Target, a TetR-family transcriptional regulator from Hyphomicrobiales: MGRHSLRERFIESGVMTLHQRGFFGVGVREICAEANAPQGSFINHFGSKEAFAVAVLDRYFERTEAIIAATLGDDTRTAMDRLTAYFDVITDALAGAGWRHGCMISNMSLEAAEHSDLIRGRLEQIFASLTQHFSAGIRAAQAAGSVRADLDPDELADVLLSSWHGAMLRMKVERSSKAIDRFKRVMLSTLLIPPASEPAPNPGHA

Starting antibody Fv, numbered sequentially along each chain: VH: EVQLQQSGPELVKPGASVKMSCKASGYTFTSAYMNWVKQSHGKSLEWIGRIDPENGDAFYNQKFKGKATLTVDKSSRTAHMELRSLTSADSALYFCVREKLANMKYSDYWGQGTTVTVSS VL: DILLTQSPAILSVSPGERVSFSCRASQSVLPLLHWYQQRTNGSPRLVIKYVRQLESGIPSRFSGSGSGTDFTLSINSVESEDIADYYCQQVFDFPWTFGGGTKLEIK

Modelled complex:
Amino acid sequence: MGRHSLRERFIESGVMTLHQRGFFGVGVREICAEANAPQGSFINHFGSKEAFAVAVLDRYFERTEAIIAATLGDDTRTAMDRLTAYFDVITDALAGAGWRHGCMISNMSLEAAEHSDLIRGRLEQIFASLTQHFSAGIRAAQAAGSVRADLDPDELADVLLSSWHGAMLRMKVERSSKAIDRFKRVMLSTLLIPPASEPAPNPGHA
Amino acid sequence: EVQLQQSGPELVKPGASVKMSCKASGYTFTSAYMNWVKQSHGKSLEWIGRIDPENGDAFYNQKFKGKATLTVDKSSRTAHMELRSLTSADSALYFCVREKLANMKYSDYWGQGTTVTVSS
Amino acid sequence: DILLTQSPAILSVSPGERVSFSCRASQSVLPLLHWYQQRTNGSPRLVIKYVRQLESGIPSRFSGSGSGTDFTLSINSVESEDIADYYCQQVFDFPWTFGGGTKLEIK
């Protein structure tokens, strides 16, 4: 049995527990019990709880990257529909979870970035990657005429993502879709849309 | 063009081990995960595990822990799977399968398969 | 493990007919579900990725759809070259799992 199979069990367990309970809400003992593994083996594989959290963030982000490919990368959709599909897929998952837990990336940013340079550094890379994907999607939508072309796509991507993560933060407190619904209406249906003096192309009809 | 060339059929005795290979060409070997899939009689498909060729990290389906070992050789662009303590239940067709880059989580190229026959 | 149940086990249709393959998941896997075709003595070949996206080189008569836990592969006008086994696969959670397959036959 290879050393790597136990490491993967720890990471699988960590994706669930850190998403639900946060970095400070679960201890190494609990992580080991959930993985059905000796406590000494945890240090051998990760060295620290912080390094473990980074590995867990990486695994969580793998699913996010696959969702990006399935939505922003869906060439069968219009450019605007690709952007909308990303948020709709995540919204369905949030509804299924009862509007709880939110996004591990934003949760960890709030909880752990002040306490760990290692976690903060990895989160910085993850946010940069998210911005790059959304900026490319926004550029495509600007070229198609469905998103306003008078503003910088990198800046629009940053604001869109910040607003989305803020909406999920509110969702967790309110235990409802209200903040998510507001985000979709205000950001996707108004602020991103070209000014009224130019008719939107058909793909821009959201 | 992307190709995954697997080693030839194996006829082995119960209790033995077998090591099969999957030589990749037509892409950057370390940029994509390599997965292994078992196809049993009756045509059922089972995911065995995956390996990251960059660092050799392997992740296994629990059902195959202790049975299968995945390794890579970057210099020859070859992935390997070893099956040990063979029984008749291990008689099957085994595929290596490329998982598309950047954690896209889909399998776009399959090897031709390696048949393992464990004599009863 | 996430169970994928494909039904029926065998579909038998005439050339030119529309056919649909069903895959039901034990929990939501949207949008991380794929469809593969395997002809006799061949390797599986990706047909549809991410529920609805047609893989390059696959004829446009193939399409995919799904919501929640129920997923469908469709061929809108079956041709003799479509005789094969069809499998769904989820990649939402480890271990990745496949459905049991549906065999397409032409009358």

The starting site was largely helical. The heavy chain met target residues between His4 and Glu12, both chains lay along the helix from Arg59 to Ala70, and the light chain reached the loop from Asp74 to Arg77. All structures were predicted, and each effect came from comparing modelled interfaces, not from measurement. Each step altered the reference, the best design up to that point.

## Step 1: Heavy-chain position 57

Heavy-chain D57P replaced a CDR-H2 aspartate that hydrogen-bonded to target His4. The variant underperformed in silico and could not be placed reliably on the target. Proline cannot make that side-chain bond and may also have constrained the loop.

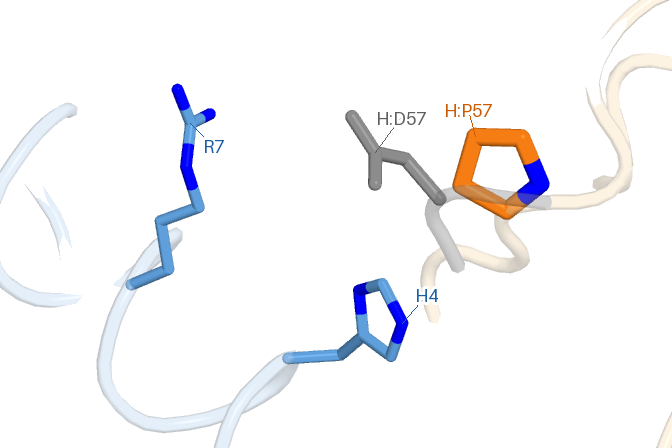
Heavy-chain D57P near target His4 and Arg7, with the old side chain gray, the new one orange and target residues blue. In every panel, a dashed line is a polar contact in that particular model; the discussion ignores those that don't recur across predictions.

## Step 2: Changes in three loops

Heavy-chain Y33W was combined with light-chain L32H+Y50M. Tyr33 had no stable contact, Leu32 rested on target Ala66, and Tyr50 covered target Ala69 and Ala70. The combination was computed to be unfavorable, leaving the binding mode uncertain. Packing on these small alanines may have suffered, although no change was isolated.

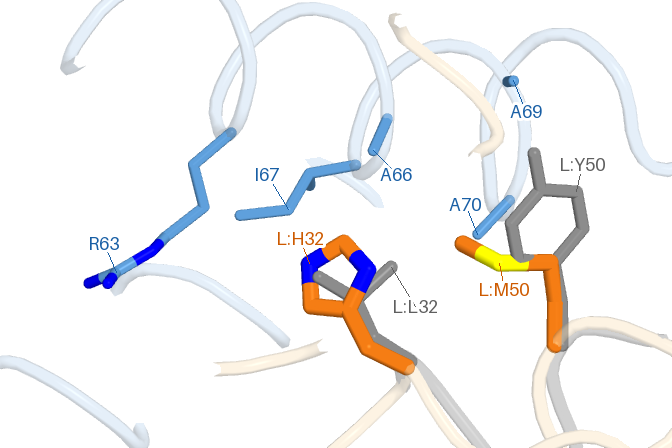
Light-chain L32H+Y50M, overlaid on the reference pose, near target Ala66, Ile67, Ala69 and Ala70.

## Step 3: Light-chain position 32

Light-chain L32F altered only the leucine against target Ala66. It underperformed in silico, with no dependable pose. Phenylalanine is also hydrophobic, so the position probably depended on leucine's size and shape.

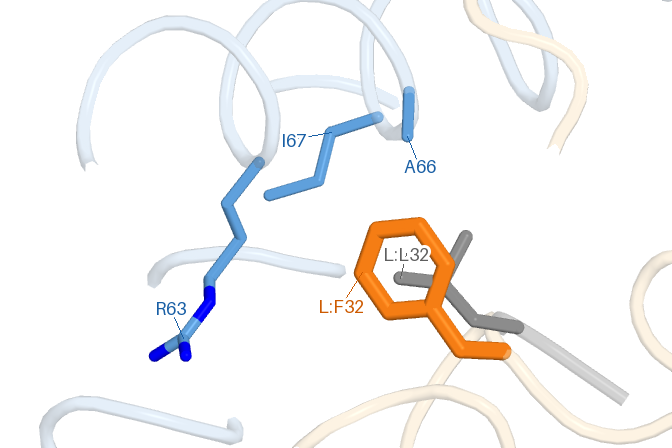
Light-chain L32F beside target Arg63, Ala66 and Ile67.

## Step 4: Along the target helix

Heavy-chain K105G accompanied light-chain Y50L+D93N. Lys105 lay against target Glu62 and Ala66, Tyr50 against Ala69 and Ala70, and Asp93 formed a salt bridge with target Arg63. This set was computed to be unfavorable and gave no convincing complex. Losing two charges and an aromatic ring plausibly mattered, but their shares could not be separated.

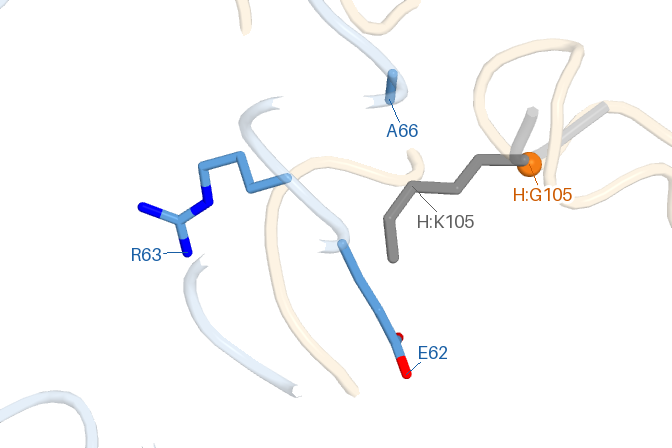
Heavy-chain K105G, superimposed on the reference pose, near target Glu62, Arg63 and Ala66.

## Step 5: Heavy-chain position 58

Heavy-chain A58T enlarged a residue that only grazed target His4. The computed effect was neutral, and the starting design remained the reference. Threonine brushed target His4 and Glu8, apparently too lightly to matter.

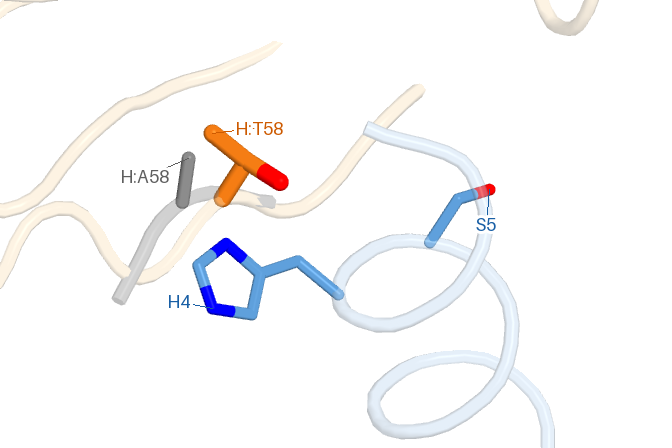
Heavy-chain A58T near target His4 and Ser5.

## Step 6: Heavy-chain position 104

Heavy-chain M104R replaced a CDR-H3 methionine that leaned on target Ala69. The variant outperformed the reference in silico and took its place. Arginine made no persistent contact, so direct interactions did not explain the gain.

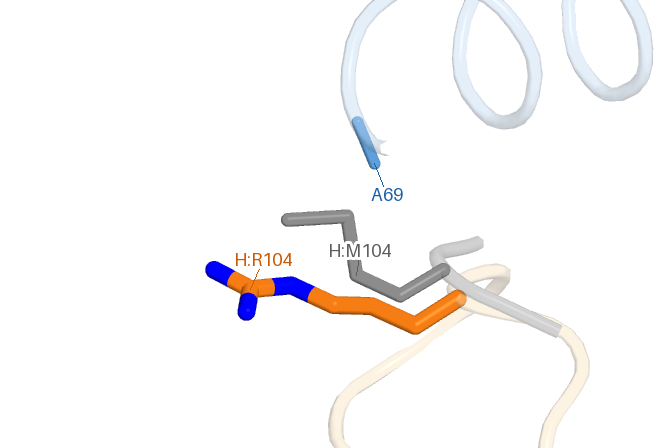
Heavy-chain M104R near target Ala69.

## Step 7: Three contact residues

Heavy-chain N103H was joined by light-chain Q53M+F92W. Asn103 touched target Glu62, Gln53 met target Asp74 and hydrogen-bonded to the Ala70 backbone, and Phe92 packed on target Arg63 while bonding to it through its own backbone. The variant performed comparably in silico and was not retained.

His103 now lay on Glu65, and Met53 touched Ala70 and Asp74 without the hydrogen bond. Trp92 preserved both Arg63 interactions and reached target Ala93. Gains and losses may have cancelled.

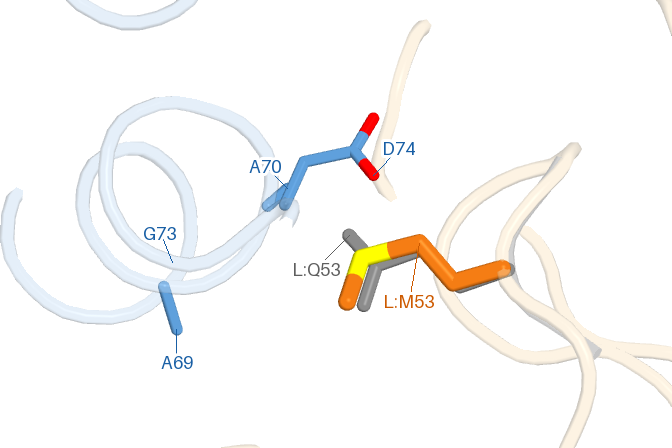
Light-chain Q53M near target Ala69, Ala70, Gly73 and Asp74.

## Step 8: Light-chain position 52

Light-chain R52K exchanged one basic residue for another. Arg52 formed a salt bridge with target Asp74, hydrogen-bonded to Thr76 and lay against Arg77 despite their like charges. The change was computed to be strongly unfavorable, and no reliable pose emerged. Charge alone seemed insufficient: arginine's flat guanidinium can stack and bond to several partners in a way lysine cannot.

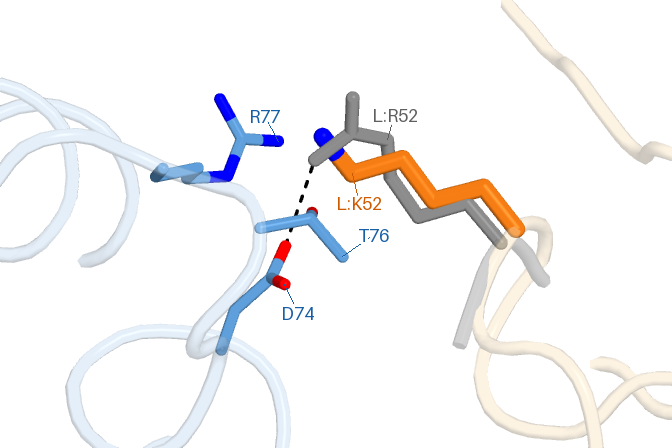
Light-chain R52K beside target Asp74, Thr76 and Arg77.

## Step 9: Light-chain position 92

Light-chain F92E put an acid in place of the ring lying on target Arg63. It underperformed markedly in silico, with its placement unresolved. Although glutamate could in principle pair with arginine, a broad packing surface apparently mattered more, consistent with the tolerance of tryptophan in step 7.

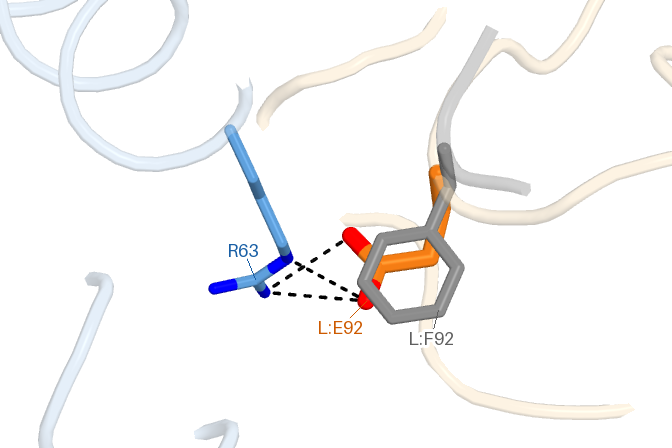
Light-chain F92E beside target Arg63.

## Step 10: Three hydrophobic positions

Heavy-chain F59V was combined with light-chain L32P+F92I. Phe59 packed on target Glu8 and Glu12, Leu32 on Ala66, and Phe92 on Arg63. The result was computed to be highly unfavorable and lacked a trustworthy pose. Removing two rings and placing proline in CDR-L1 could each have contributed.

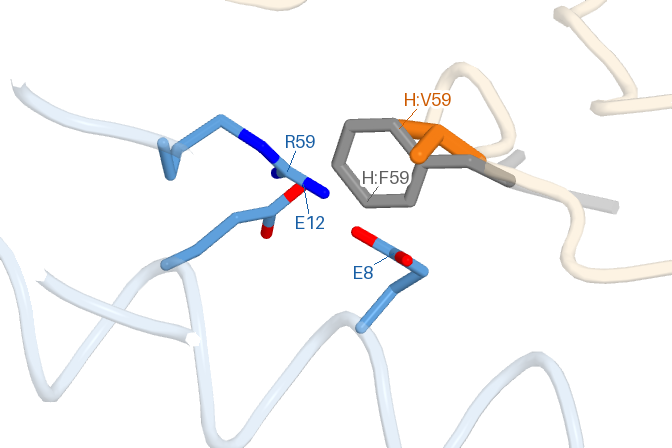
Heavy-chain F59V near target Glu8, Glu12 and Arg59.

## Step 11: Light-chain position 94

Light-chain F94Y added a hydroxyl to a ring that, in the reference, only skimmed target Glu12 and Arg59. The variant outperformed by a wide margin in silico and became the reference.

Tyr94 settled against Arg59, and light-chain Pro31 gained target Ile67, while heavy-chain Phe59 lost Glu12. The hydroxyl probably suited this charged patch, although no hydrogen bond from it was evident at this stage.

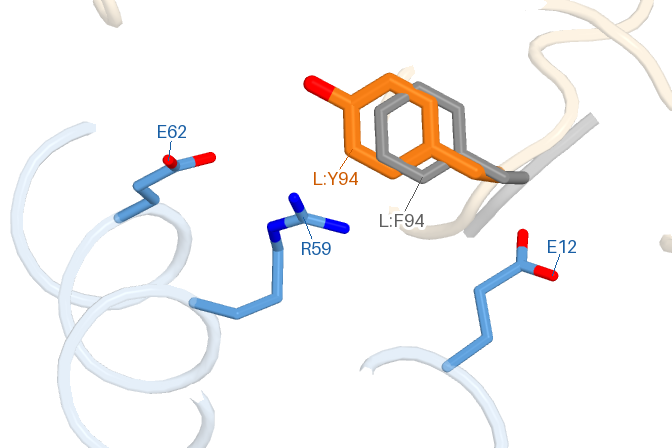
Light-chain F94Y among target Glu12, Arg59 and Glu62.

## Step 12: Heavy-chain position 108

Heavy-chain D108E lengthened a CDR-H3 residue with no lasting target contact. The change was computed to be unfavorable. Glu108 also stayed clear of the target, but light-chain Leu30 and Pro31 lost their packing on target Asp92 and Ile67, respectively, suggesting an indirect effect on how the Fv sat.

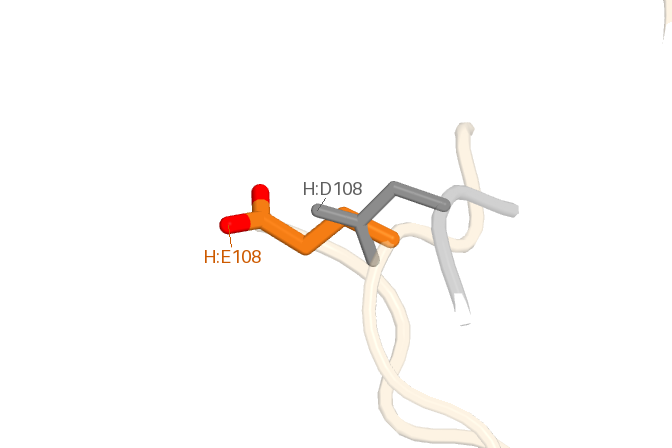
Heavy-chain D108E, with no target residue close enough to draw.

## Step 13: Heavy-chain position 100

Heavy-chain K100R altered another CDR-H3 residue without a consistent target partner. This variant underperformed in silico. Arg100 found no partner either. Heavy-chain Phe59 regained target Glu12, but heavy-chain Asn103 lost Glu62 and light-chain Pro31 lost Ile67, so the cost was probably indirect.

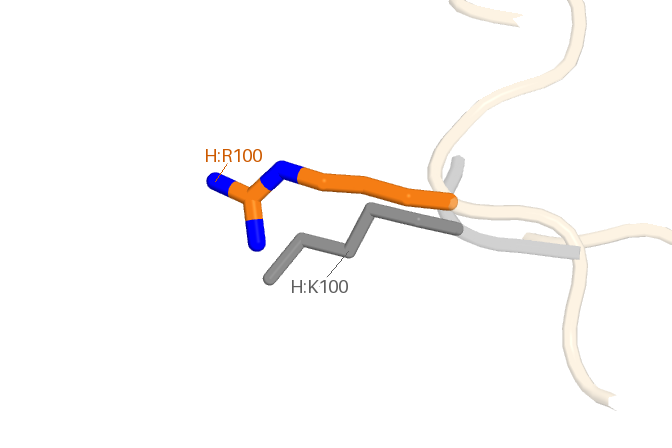
Heavy-chain K100R, with no target residue within drawing range.

## Step 14: Changes in both chains

Heavy-chain K100R returned alongside light-chain V51T+W96R. None of the three old residues touched the target consistently. The combination was computed to be strongly favorable and was adopted.

The pose shifted, although among the new residues only Arg96 so much as grazed the target, at Glu62. In the heavy chain, Asn103 and Lys105 left Glu62, breaking the lysine's salt bridge, while Leu101 gained target Glu65, Arg104 gained Ile68 and Phe59 regained Glu12. Arg96 may have helped displace Lys105 from Glu62. Since K100R alone had been unfavorable, the gain presumably required one or both light-chain changes.

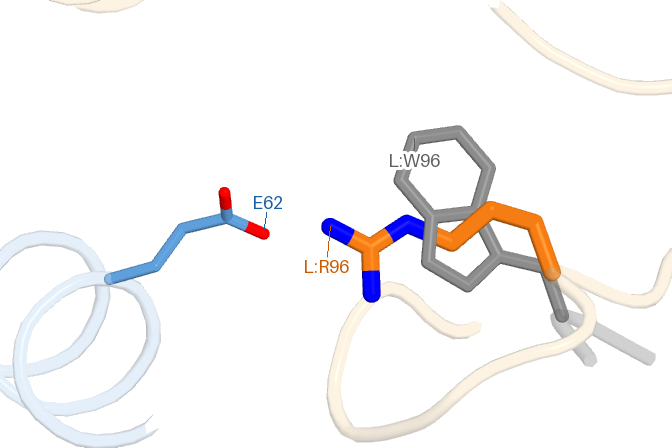
Light-chain W96R near target Glu62.

## The resulting design

The best design came from step 14. It carried heavy-chain K100R+M104R and light-chain V51T+F94Y+W96R, and far outperformed the start in silico, with a confidently predicted interface.

Its sequences were: VH: EVQLQQSGPELVKPGASVKMSCKASGYTFTSAYMNWVKQSHGKSLEWIGRIDPENGDAFYNQKFKGKATLTVDKSSRTAHMELRSLTSADSALYFCVRERLANRKYSDYWGQGTTVTVSS VL: DILLTQSPAILSVSPGERVSFSCRASQSVLPLLHWYQQRTNGSPRLVIKYTRQLESGIPSRFSGSGSGTDFTLSINSVESEDIADYYCQQVFDYPRTFGGGTKLEIK

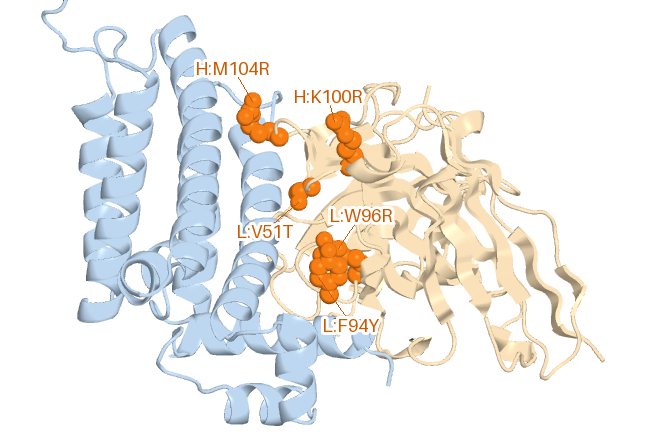
The whole final complex, with the target pale blue, the binder pale orange and side chains differing from the start as orange spheres.

The predictions favored hydrophobic cover for target Ala66, Ile67, Ala69, Ala70 and Val89, supplied by light-chain Leu30, Pro31, Leu32 and Tyr50. Around this patch, they favored light-chain Arg52 at target Asp74 and Thr76, an aromatic at light-chain position 92 against Arg63, and light-chain Tyr94, which ultimately hydrogen-bonded to Glu62. Light-chain Asp93 paired with Arg63, though its contribution was never isolated.

In the heavy chain, Asp57 bonded to target His4 and Arg7, Phe59 covered Glu8, Glu12 and Arg59, and Arg50 paired with Glu62. In the shifted pose, Arg104 hydrogen-bonded to target Gln132 and His133, and Lys105 paired with Asp75.

The predictions disfavored proline at heavy-chain position 57 and, in the light chain, phenylalanine at 32, lysine at 52 and glutamate at 92. Conservative changes away from the target were not reliably harmless, and were best judged together with the changes accompanying them.